The starting design is a 116-residue nanobody that has no settled placement on its target, an MPN domain-containing protein from an Actinomycetes bacterium. The structures and binding outcomes here all come from computed models, and none has been measured.

The target sequence, possibly one domain of the protein: MTLRIRADIVTKILEQSRAEYPDECCGVILGPEGSDSAVELKPMINAAHSPTFYEFDSKDLLALYRELDEKSKEIVVVYHSHTETQAYPSRTDIAYASEPNAHYVLVSTRKEIAPETEFRSYRIIDGEVTEEPVEIITTP

The starting nanobody: EVQLVESGGGLVQAGGSLRLFCAASGFTISKANMAWLRQAPGKRREWVALIQIRGKKFYADSVKDRFTISRDNAKNTVSLQMNSLKPEDTAIYFCARLTPRARRLWGQGTQVTVSS

This is the structural model for those sequences.
């Protein structure tokens, strides 16, 4: 599988991750139901307020599910940042990955790595992590 | 096969209590955000309560301090304790899995009717 994602969305995720440093940032990217099209960025508040863990804010999560139901959308990407470690899912991230059809995207804001090389996408199926290519596209 | 089956609804007088249950099969509730929603006649489906994977709970303002969401991981069930019931709580109550496709994972619901 390959994640296709617009360059402007990638830029906004990277900006979010830097702005929320030293805390992890998180959010989702929505698309039309059944499409696998990651087109609508929805940044979310990290309710954990932590540099090593994330949890979606309850109000954001409620609003999100209301929107999904009302507008026939689905979550295509779940993303968060790491602040001191590589862009790879932690044991906790793997344990709580509950949707095999979602793309799990990680970014890292650690200093010794170029930011653009630490934007990665994974599939997490029954605890098994597989990295997938990221194809950065421009809007038509 | 993923299923959610709601039960425990019924007729109750105002001020009374009911406990709703949601039995989950085909997935593990400890790995999902779970919720109760309700739909009153002629109204849109609305949010009632949420329990997150790590146990944090959230309630709509209209039910806060009266309703309690809980889950039993050993039985793979979610419950909603409803106290001090009011006629405006009359609705069909739905249990839902709140993952990327959660809106497709609710059953027929269970009717709660609160008489005045």
């Amino acid at each position: 599988m390959t994640l296709r994602i617009r360059a402007d969305i990638v830029t906004k995720i990277l900006e979010q991750s830097r702005a929320e440093y030293p805390d992890e940032c998180c959010g989702v990217i929505l698309g039309p139901e059944g499409s696998d099209s990651a087109v609508e960025l929805k940044p979310m508040i990290n309710a954990a307020h932590s540099p090593t863990f994330y949890e979606f804010d309850s109000k954001d999560l409620l609003a999100l599910y209301r929107e999904l139901d009302e507008k026939s959308k689905e979550i295509v990407v779940v993303y968060h940042s790491h602040t001191e470690t590589q862009a790879y899912p932690s044991r906790t991230d793997i344990a709580y990955a509950s949707e095999p059809n979602a793309h799990y995207v990680l970014v890292s804001t650690r200093k010794e790595i170029a930011p653009e090389t630490e934007f990665r996408s994974y599939r997490i199926i029954d605890g098994e992590v597989t990295e997938e290519p990221v194809e950065i596209i421009t809007t038509p | 096969e993923v299923q959610l089956v709601e039960s425990g609804g019924g007729l109750v007088q105002a001020g009374g209590s009911l406990r709703l249950f949601c039995a989950a099969s085909g997935f593990t509730i400890s790995k999902a955000n779970m919720a109760w929603l309700r739909q009153a006649p002629g109204k849109r489906r609305e949010w009632v309560a949420l329990i997150q994977i790590r146990g944090k709970k959230f309630y709509a303002d209209s039910v806060k301090d009266r309703f309690t969401i809980s889950r039993d991981n050993a039985k793979n069930t979610v419950s909603l304790q409803m106290n001090s019931l009011k006629p405006e709580d009359t609705a069909i109550y739905f249990c839902a899995r709140l993952t990327p496709r959660a809106r497709r994972l609710w059953g027929q619901g269970t009717q709660v009717t609160v008489s005045s």

Numbering runs sequentially along each chain, with no antibody numbering scheme. Every replacement is made in the nanobody and compared with the current lead, which at first is the starting design.

## Candidate 1: P100→V

P100→V, in CDR3, is predicted to be harmless, with no real gain. The model does now have a definite placement: V100 forms a backbone-to-backbone hydrogen bond with I75, on a target strand, and rests against the target's I75 and E99. Proline has no backbone NH and restricts loop shape, so removing it plausibly allows this pairing. That is not enough to displace the starting design.

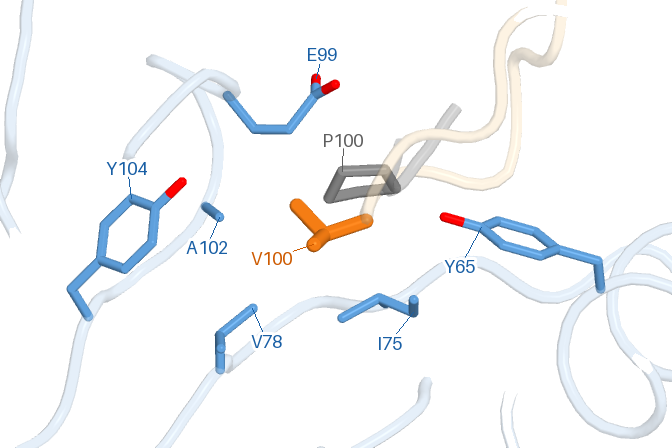
P100→V with target residues including Y65, I75 and E99; in the close-ups the old side chain is gray, the new one orange and the target's residues blue. Each close-up shows one of several predicted models, with close polar atoms joined by dashes; the text counts only contacts that most of the models share.

## Candidate 2: L50→T

Computed binding goes down with L50→T in CDR2. Threonine is smaller and more polar than leucine, but neither version settles reliably on the target, so no particular contact explains the drop. L50 stays.

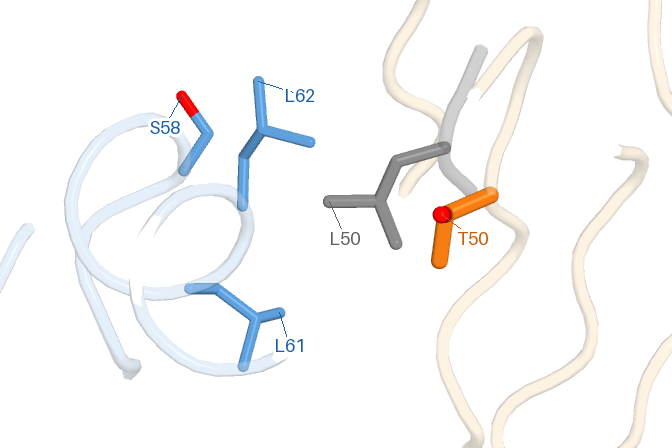
L50→T with the target's S58, L61 and L62.

## Candidate 3: L98→M

With L98→M in CDR3, computed binding holds roughly level. The model finds a placement in which M98 lies against Y65, on a target helix. A flexible, nonpolar methionine is a reasonable partner for an aromatic ring, but it brings no clear advantage and is not kept.

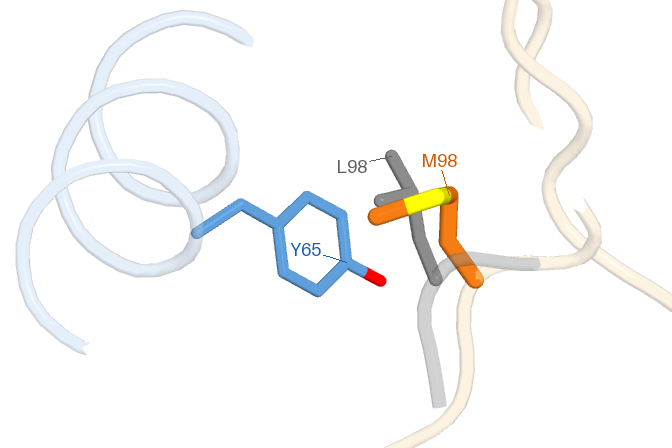
L98→M with the target's Y65.

## Candidate 4: R54→P

R54→P, in CDR2, is predicted to be harmful. The placement is uncertain both before and after, so contacts cannot account for the result. Proline may constrain the loop unfavorably, though that is only an inference. The starting design remains the current lead.

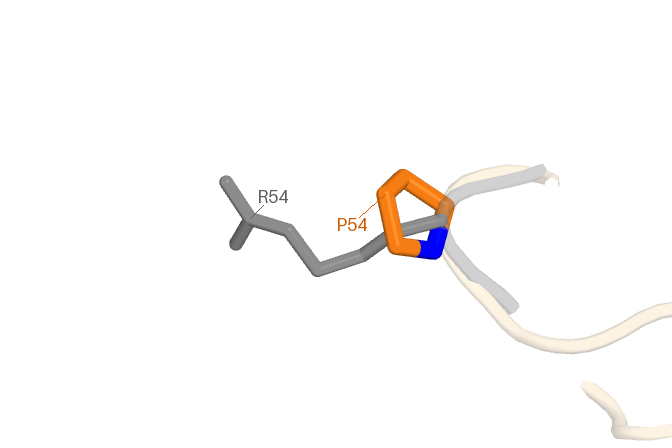
R54→P, with the old binder laid onto the new pose and no target residue close enough to be drawn.

## Candidate 5: P100→A

Computed binding goes up with P100→A in CDR3. The previously unsettled nanobody takes a defined position, with A100 pairing backbone to backbone with the target's I75 and nestling against I75 and E99. Its backbone also forms a hydrogen bond to the target's E99, which valine's did not.

Since valine also removes the proline without a gain, freeing the backbone cannot be the whole explanation. The small methyl group probably lets the main chain approach in a way that branched valine does not. This candidate becomes the current lead, and A100 is carried forward.

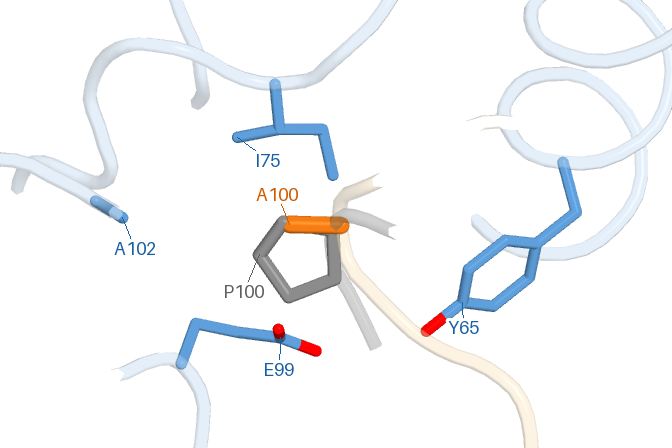
P100→A with the target's Y65, I75, E99 and A102.

## Candidate 6: K31→M

In CDR1, K31→M is predicted to be harmless. The lysine only grazes the target's A95 and S98, whereas methionine lies against the target's Y96. Elsewhere, the nanobody's W47 gains contact with the target's R66, while its L50 and R101 lose contact with the target's L62 and N101, respectively. These shifts may simply offset each other, and K31 stays.

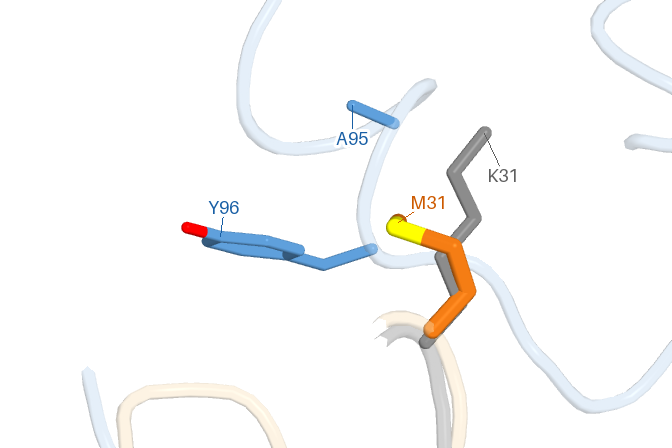
K31→M with the target's A95 and Y96.

## Candidate 7: I53→S

The CDR2 replacement I53→S is predicted to be harmful. In the current lead, I53 sits against the ring of Y96, on a target helix. Serine hardly reaches that ring, and a small polar group is a poor substitute for a hydrocarbon surface. The lost packing is the likely cost, and the replacement is dropped.

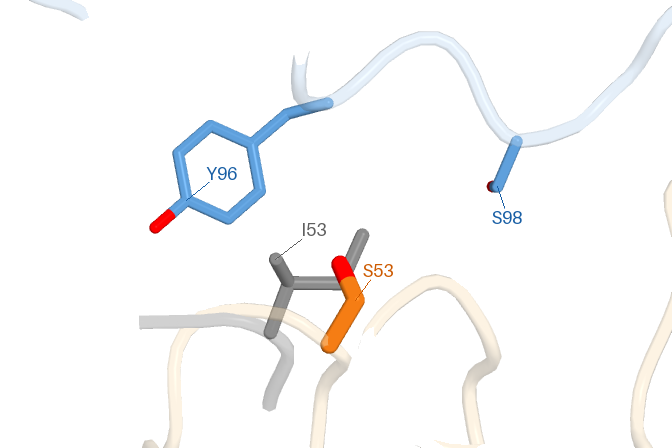
I53→S with the target's Y96 and S98.

## Candidate 8: I53→A

I53→A sends computed binding down as well. Alanine only brushes the target's Y96, and the nanobody's L50 also comes away from the target's L62. Because alanine is nonpolar, serine's hydroxyl is unlikely to have been the main problem. Both side chains seem too short to cover the ring, so I53 is retained.

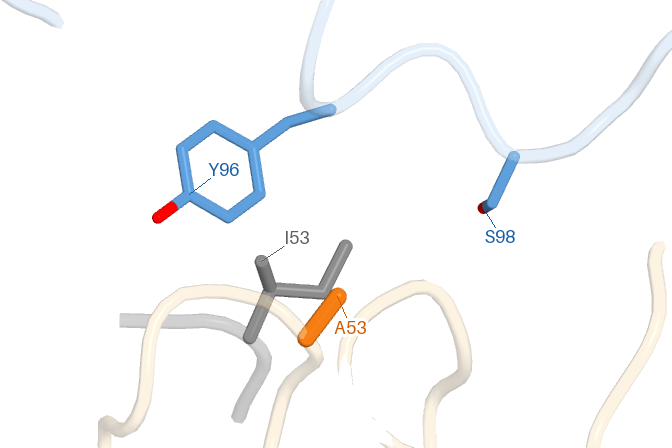
I53→A with the target's Y96 and S98.

## Candidate 9: L98→V

For L98→V in CDR3, computed binding goes down. Valine still contacts the target's Y65, as leucine does, and new interactions even appear: salt bridges from the nanobody's R44 and R101 to the target's E70 and D36, and contact between its I53 and the target's S98.

The contacts therefore do not explain the loss. Methionine was tolerated here in the starting design, so perhaps the position needs more reach than valine offers. L98 stays.

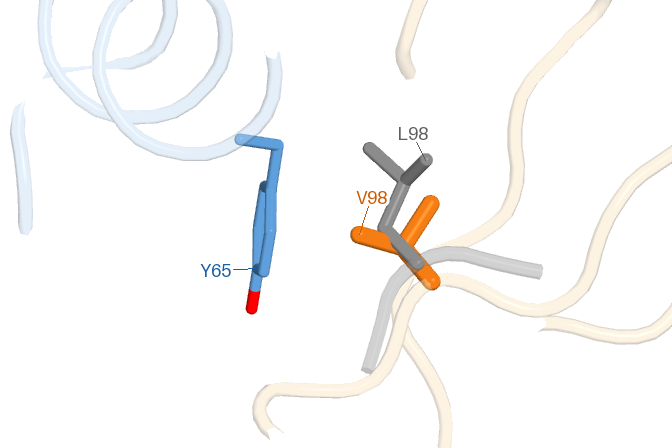
L98→V with the target's Y65.

## Candidate 10: R54→L

R54→L, in CDR2, leaves computed binding about where it was. Arginine lies against the target's F53 and Y96, and leucine keeps only the Y96 contact. In this lead, the positive charge appears dispensable as long as a side chain can still meet that ring, although proline was unfavorable in the starting design. With nothing gained, R54 remains.

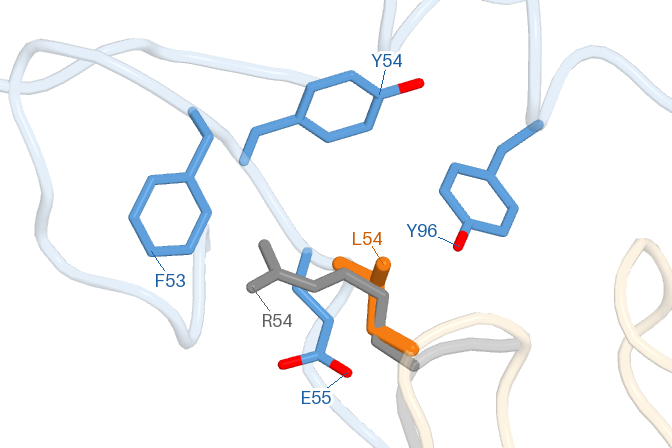
R54→L with the target's F53, Y54, E55 and Y96.

## Candidate 11: K56→R

Computed binding goes up sharply with K56→R in CDR2. Lysine merely rests against E55, in a target loop. Arginine keeps that contact, forms a salt bridge with E55 and adds a hydrogen bond to it from its own backbone. It also reaches the target's A47, lying against it and hydrogen bonding to its backbone. Nearby, the nanobody's R54 gains contact with the target's Y54 and E55.

Both lysine and arginine are positive, so the gain probably comes from geometry. Arginine's longer reach and flat guanidinium group let it engage a carboxylate and a backbone carbonyl together. This is the new current lead, carrying both A100 and R56.

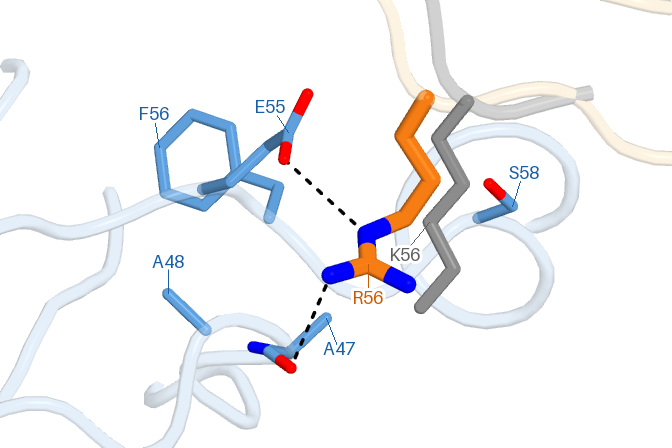
K56→R with the target's A47, A48, E55, F56 and S58.

## Candidate 12: F58→Y

F58→Y, in CDR2, is predicted to be harmful. Both rings lie against S58, K59 and L62 on the target helix, so the contacts show no obvious cause. The added hydroxyl gains no hydrogen bond to the target and may be awkward to accommodate there. The nanobody keeps F58.

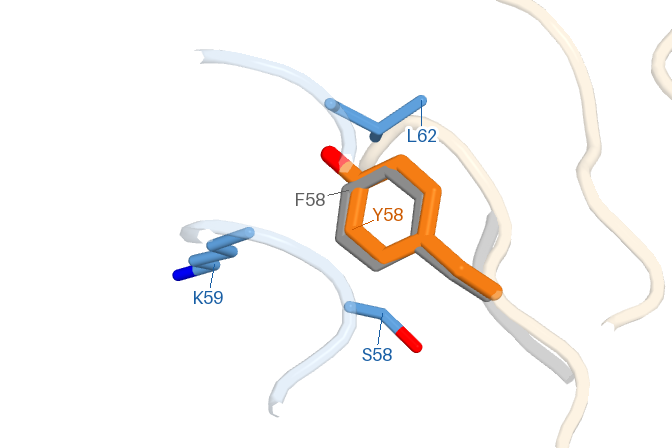
F58→Y with the target's S58, K59 and L62.

## Candidate 13: A32→Y

The prediction for A32→Y in CDR1 is that it is harmless. Alanine has no consistent target contact, while tyrosine reaches the target's S98, and the backbone of the nanobody's K31 hydrogen bonds to that same serine. The nanobody's W47 also picks up the target's R66.

In exchange, the nanobody's L50 moves from the target's S58 and L62 to Y65, and its R54 loses a hydrogen bond to the backbone of the target's Y54. The larger residue seems to rearrange the interface without improving it, and it is not adopted.

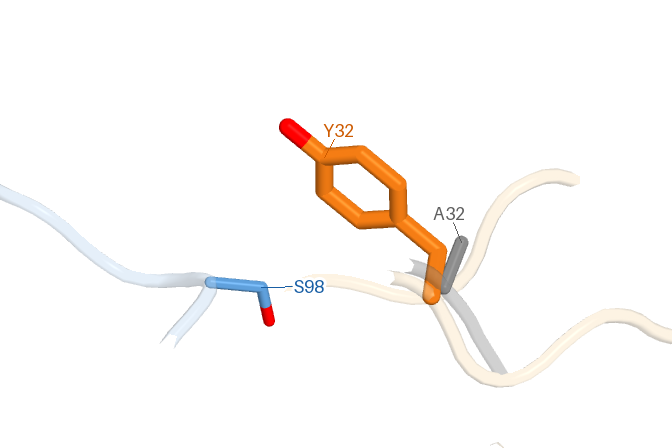
A32→Y with the target's S98.

## Candidate 14: I53→L

Computed binding is essentially unchanged by I53→L in CDR2. Leucine covers the target's Y96 as isoleucine does. Taken with the serine and alanine results, this suggests that the position needs nonpolar bulk, while the exact branching matters little. The current lead keeps I53.

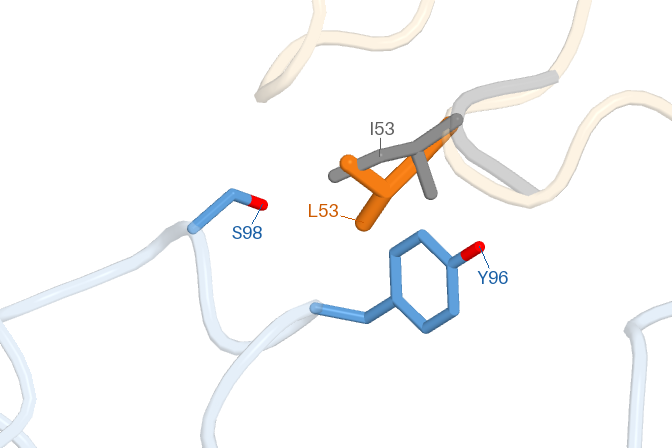
I53→L with the target's Y96 and S98.

## Candidate 15: N33→F

N33→F, in CDR1, is predicted to be very harmful. Asparagine hydrogen bonds to the target's Y65, whereas phenylalanine presses against L61 and Y65 and cannot make that bond. CDR2 suffers too: R54 loses contact with the target's Y54, and R56 loses its backbone hydrogen bond to the target's E55.

The ring probably both removes a useful polar interaction and nudges the neighboring loop out of position, which new hydrophobic contact does not repay. N33 stays.

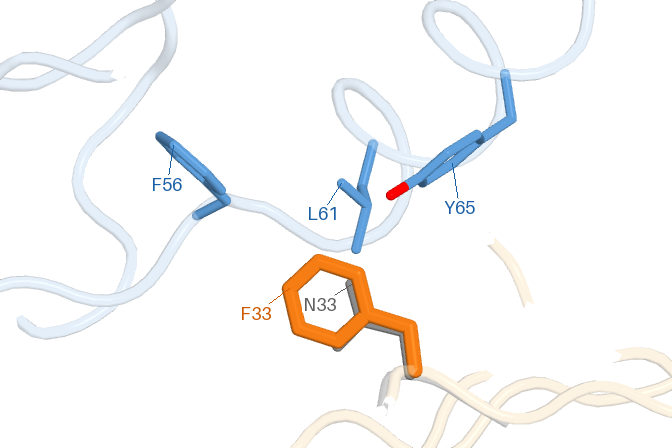
N33→F with the target's F56, L61 and Y65.

## Candidate 16: A102→Q

With A102→Q in CDR3, computed binding goes down. Alanine sits in light contact with the target's E33, L68, D69, S72 and K73, while glutamine holds no consistent contact at all. The longer side chain may not fit where the methyl group does, though such faint contacts make that explanation tentative. The replacement is not kept.

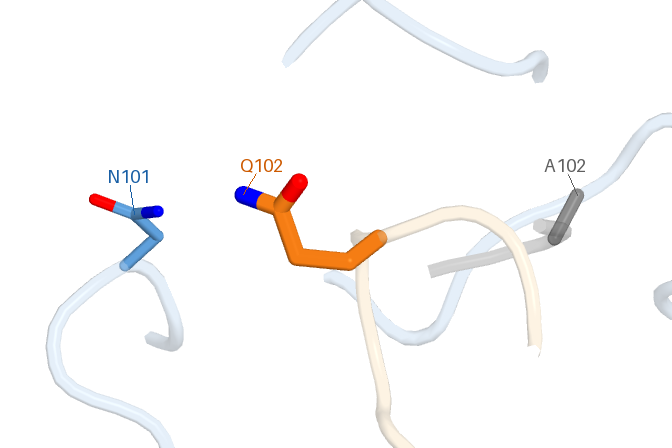
A102→Q, with the old binder laid onto the new pose and the target's N101 drawn.

## The overall lead and what the target favors

The best design is candidate 11, which combines P100→A and K56→R. Its predicted binding is far better than that of the starting design, and the modelled interface is moderately confident.

Its sequence: EVQLVESGGGLVQAGGSLRLFCAASGFTISKANMAWLRQAPGKRREWVALIQIRGRKFYADSVKDRFTISRDNAKNTVSLQMNSLKPEDTAIYFCARLTARARRLWGQGTQVTVSS

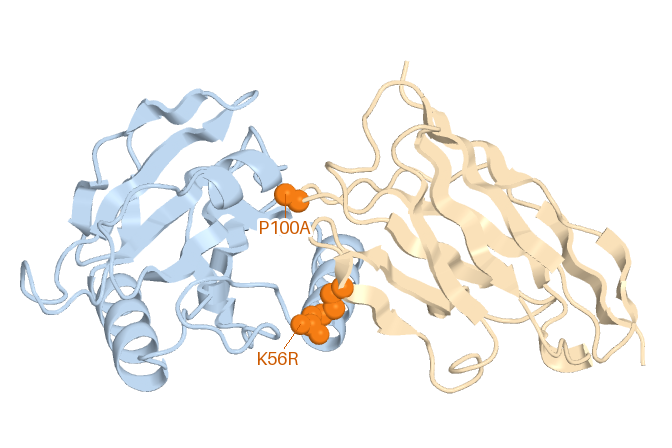
The whole final complex, with the target in pale blue, the binder in pale orange and the side chains that differ from the start as orange spheres.

The predictions favor anchoring both CDR2 and CDR3 with polar interactions. At nanobody position 56 they favor arginine, which links the target's E55 to the backbone of A47. At position 100 they favor alanine, whose backbone meets the target's I75 and E99. Keeping alanine at position 102 also looks preferable.

Along the target helix from S58 to Y65, the predictions favor the nanobody's L50 and F58 against L62, a leucine or methionine at position 98 against Y65, and N33 hydrogen bonded to that tyrosine. The target's Y96 calls for isoleucine or leucine at position 53. The nanobody's R54 also touches Y96 and forms a salt bridge with the target's D93, although leucine was tolerated there before R56 was introduced.

Other modelled contacts remain untested. The nanobody's W47 rests on the target's L62 and Y65, its Q52 hydrogen bonds to the target's S58 and F56 backbone, its R101 pairs with the target's E74, and its R104 hydrogen bonds to the target's Y65 backbone. Its framework R44 sits near the target's R66, a possible source of repulsion.

The predictions argue against shrinking nanobody positions 50, 53 or 98, and against proline at 54 or 100, tyrosine at 58, glutamine at 102 and, above all, phenylalanine at 33. Added bulk at 31 or 32 brings no predicted benefit.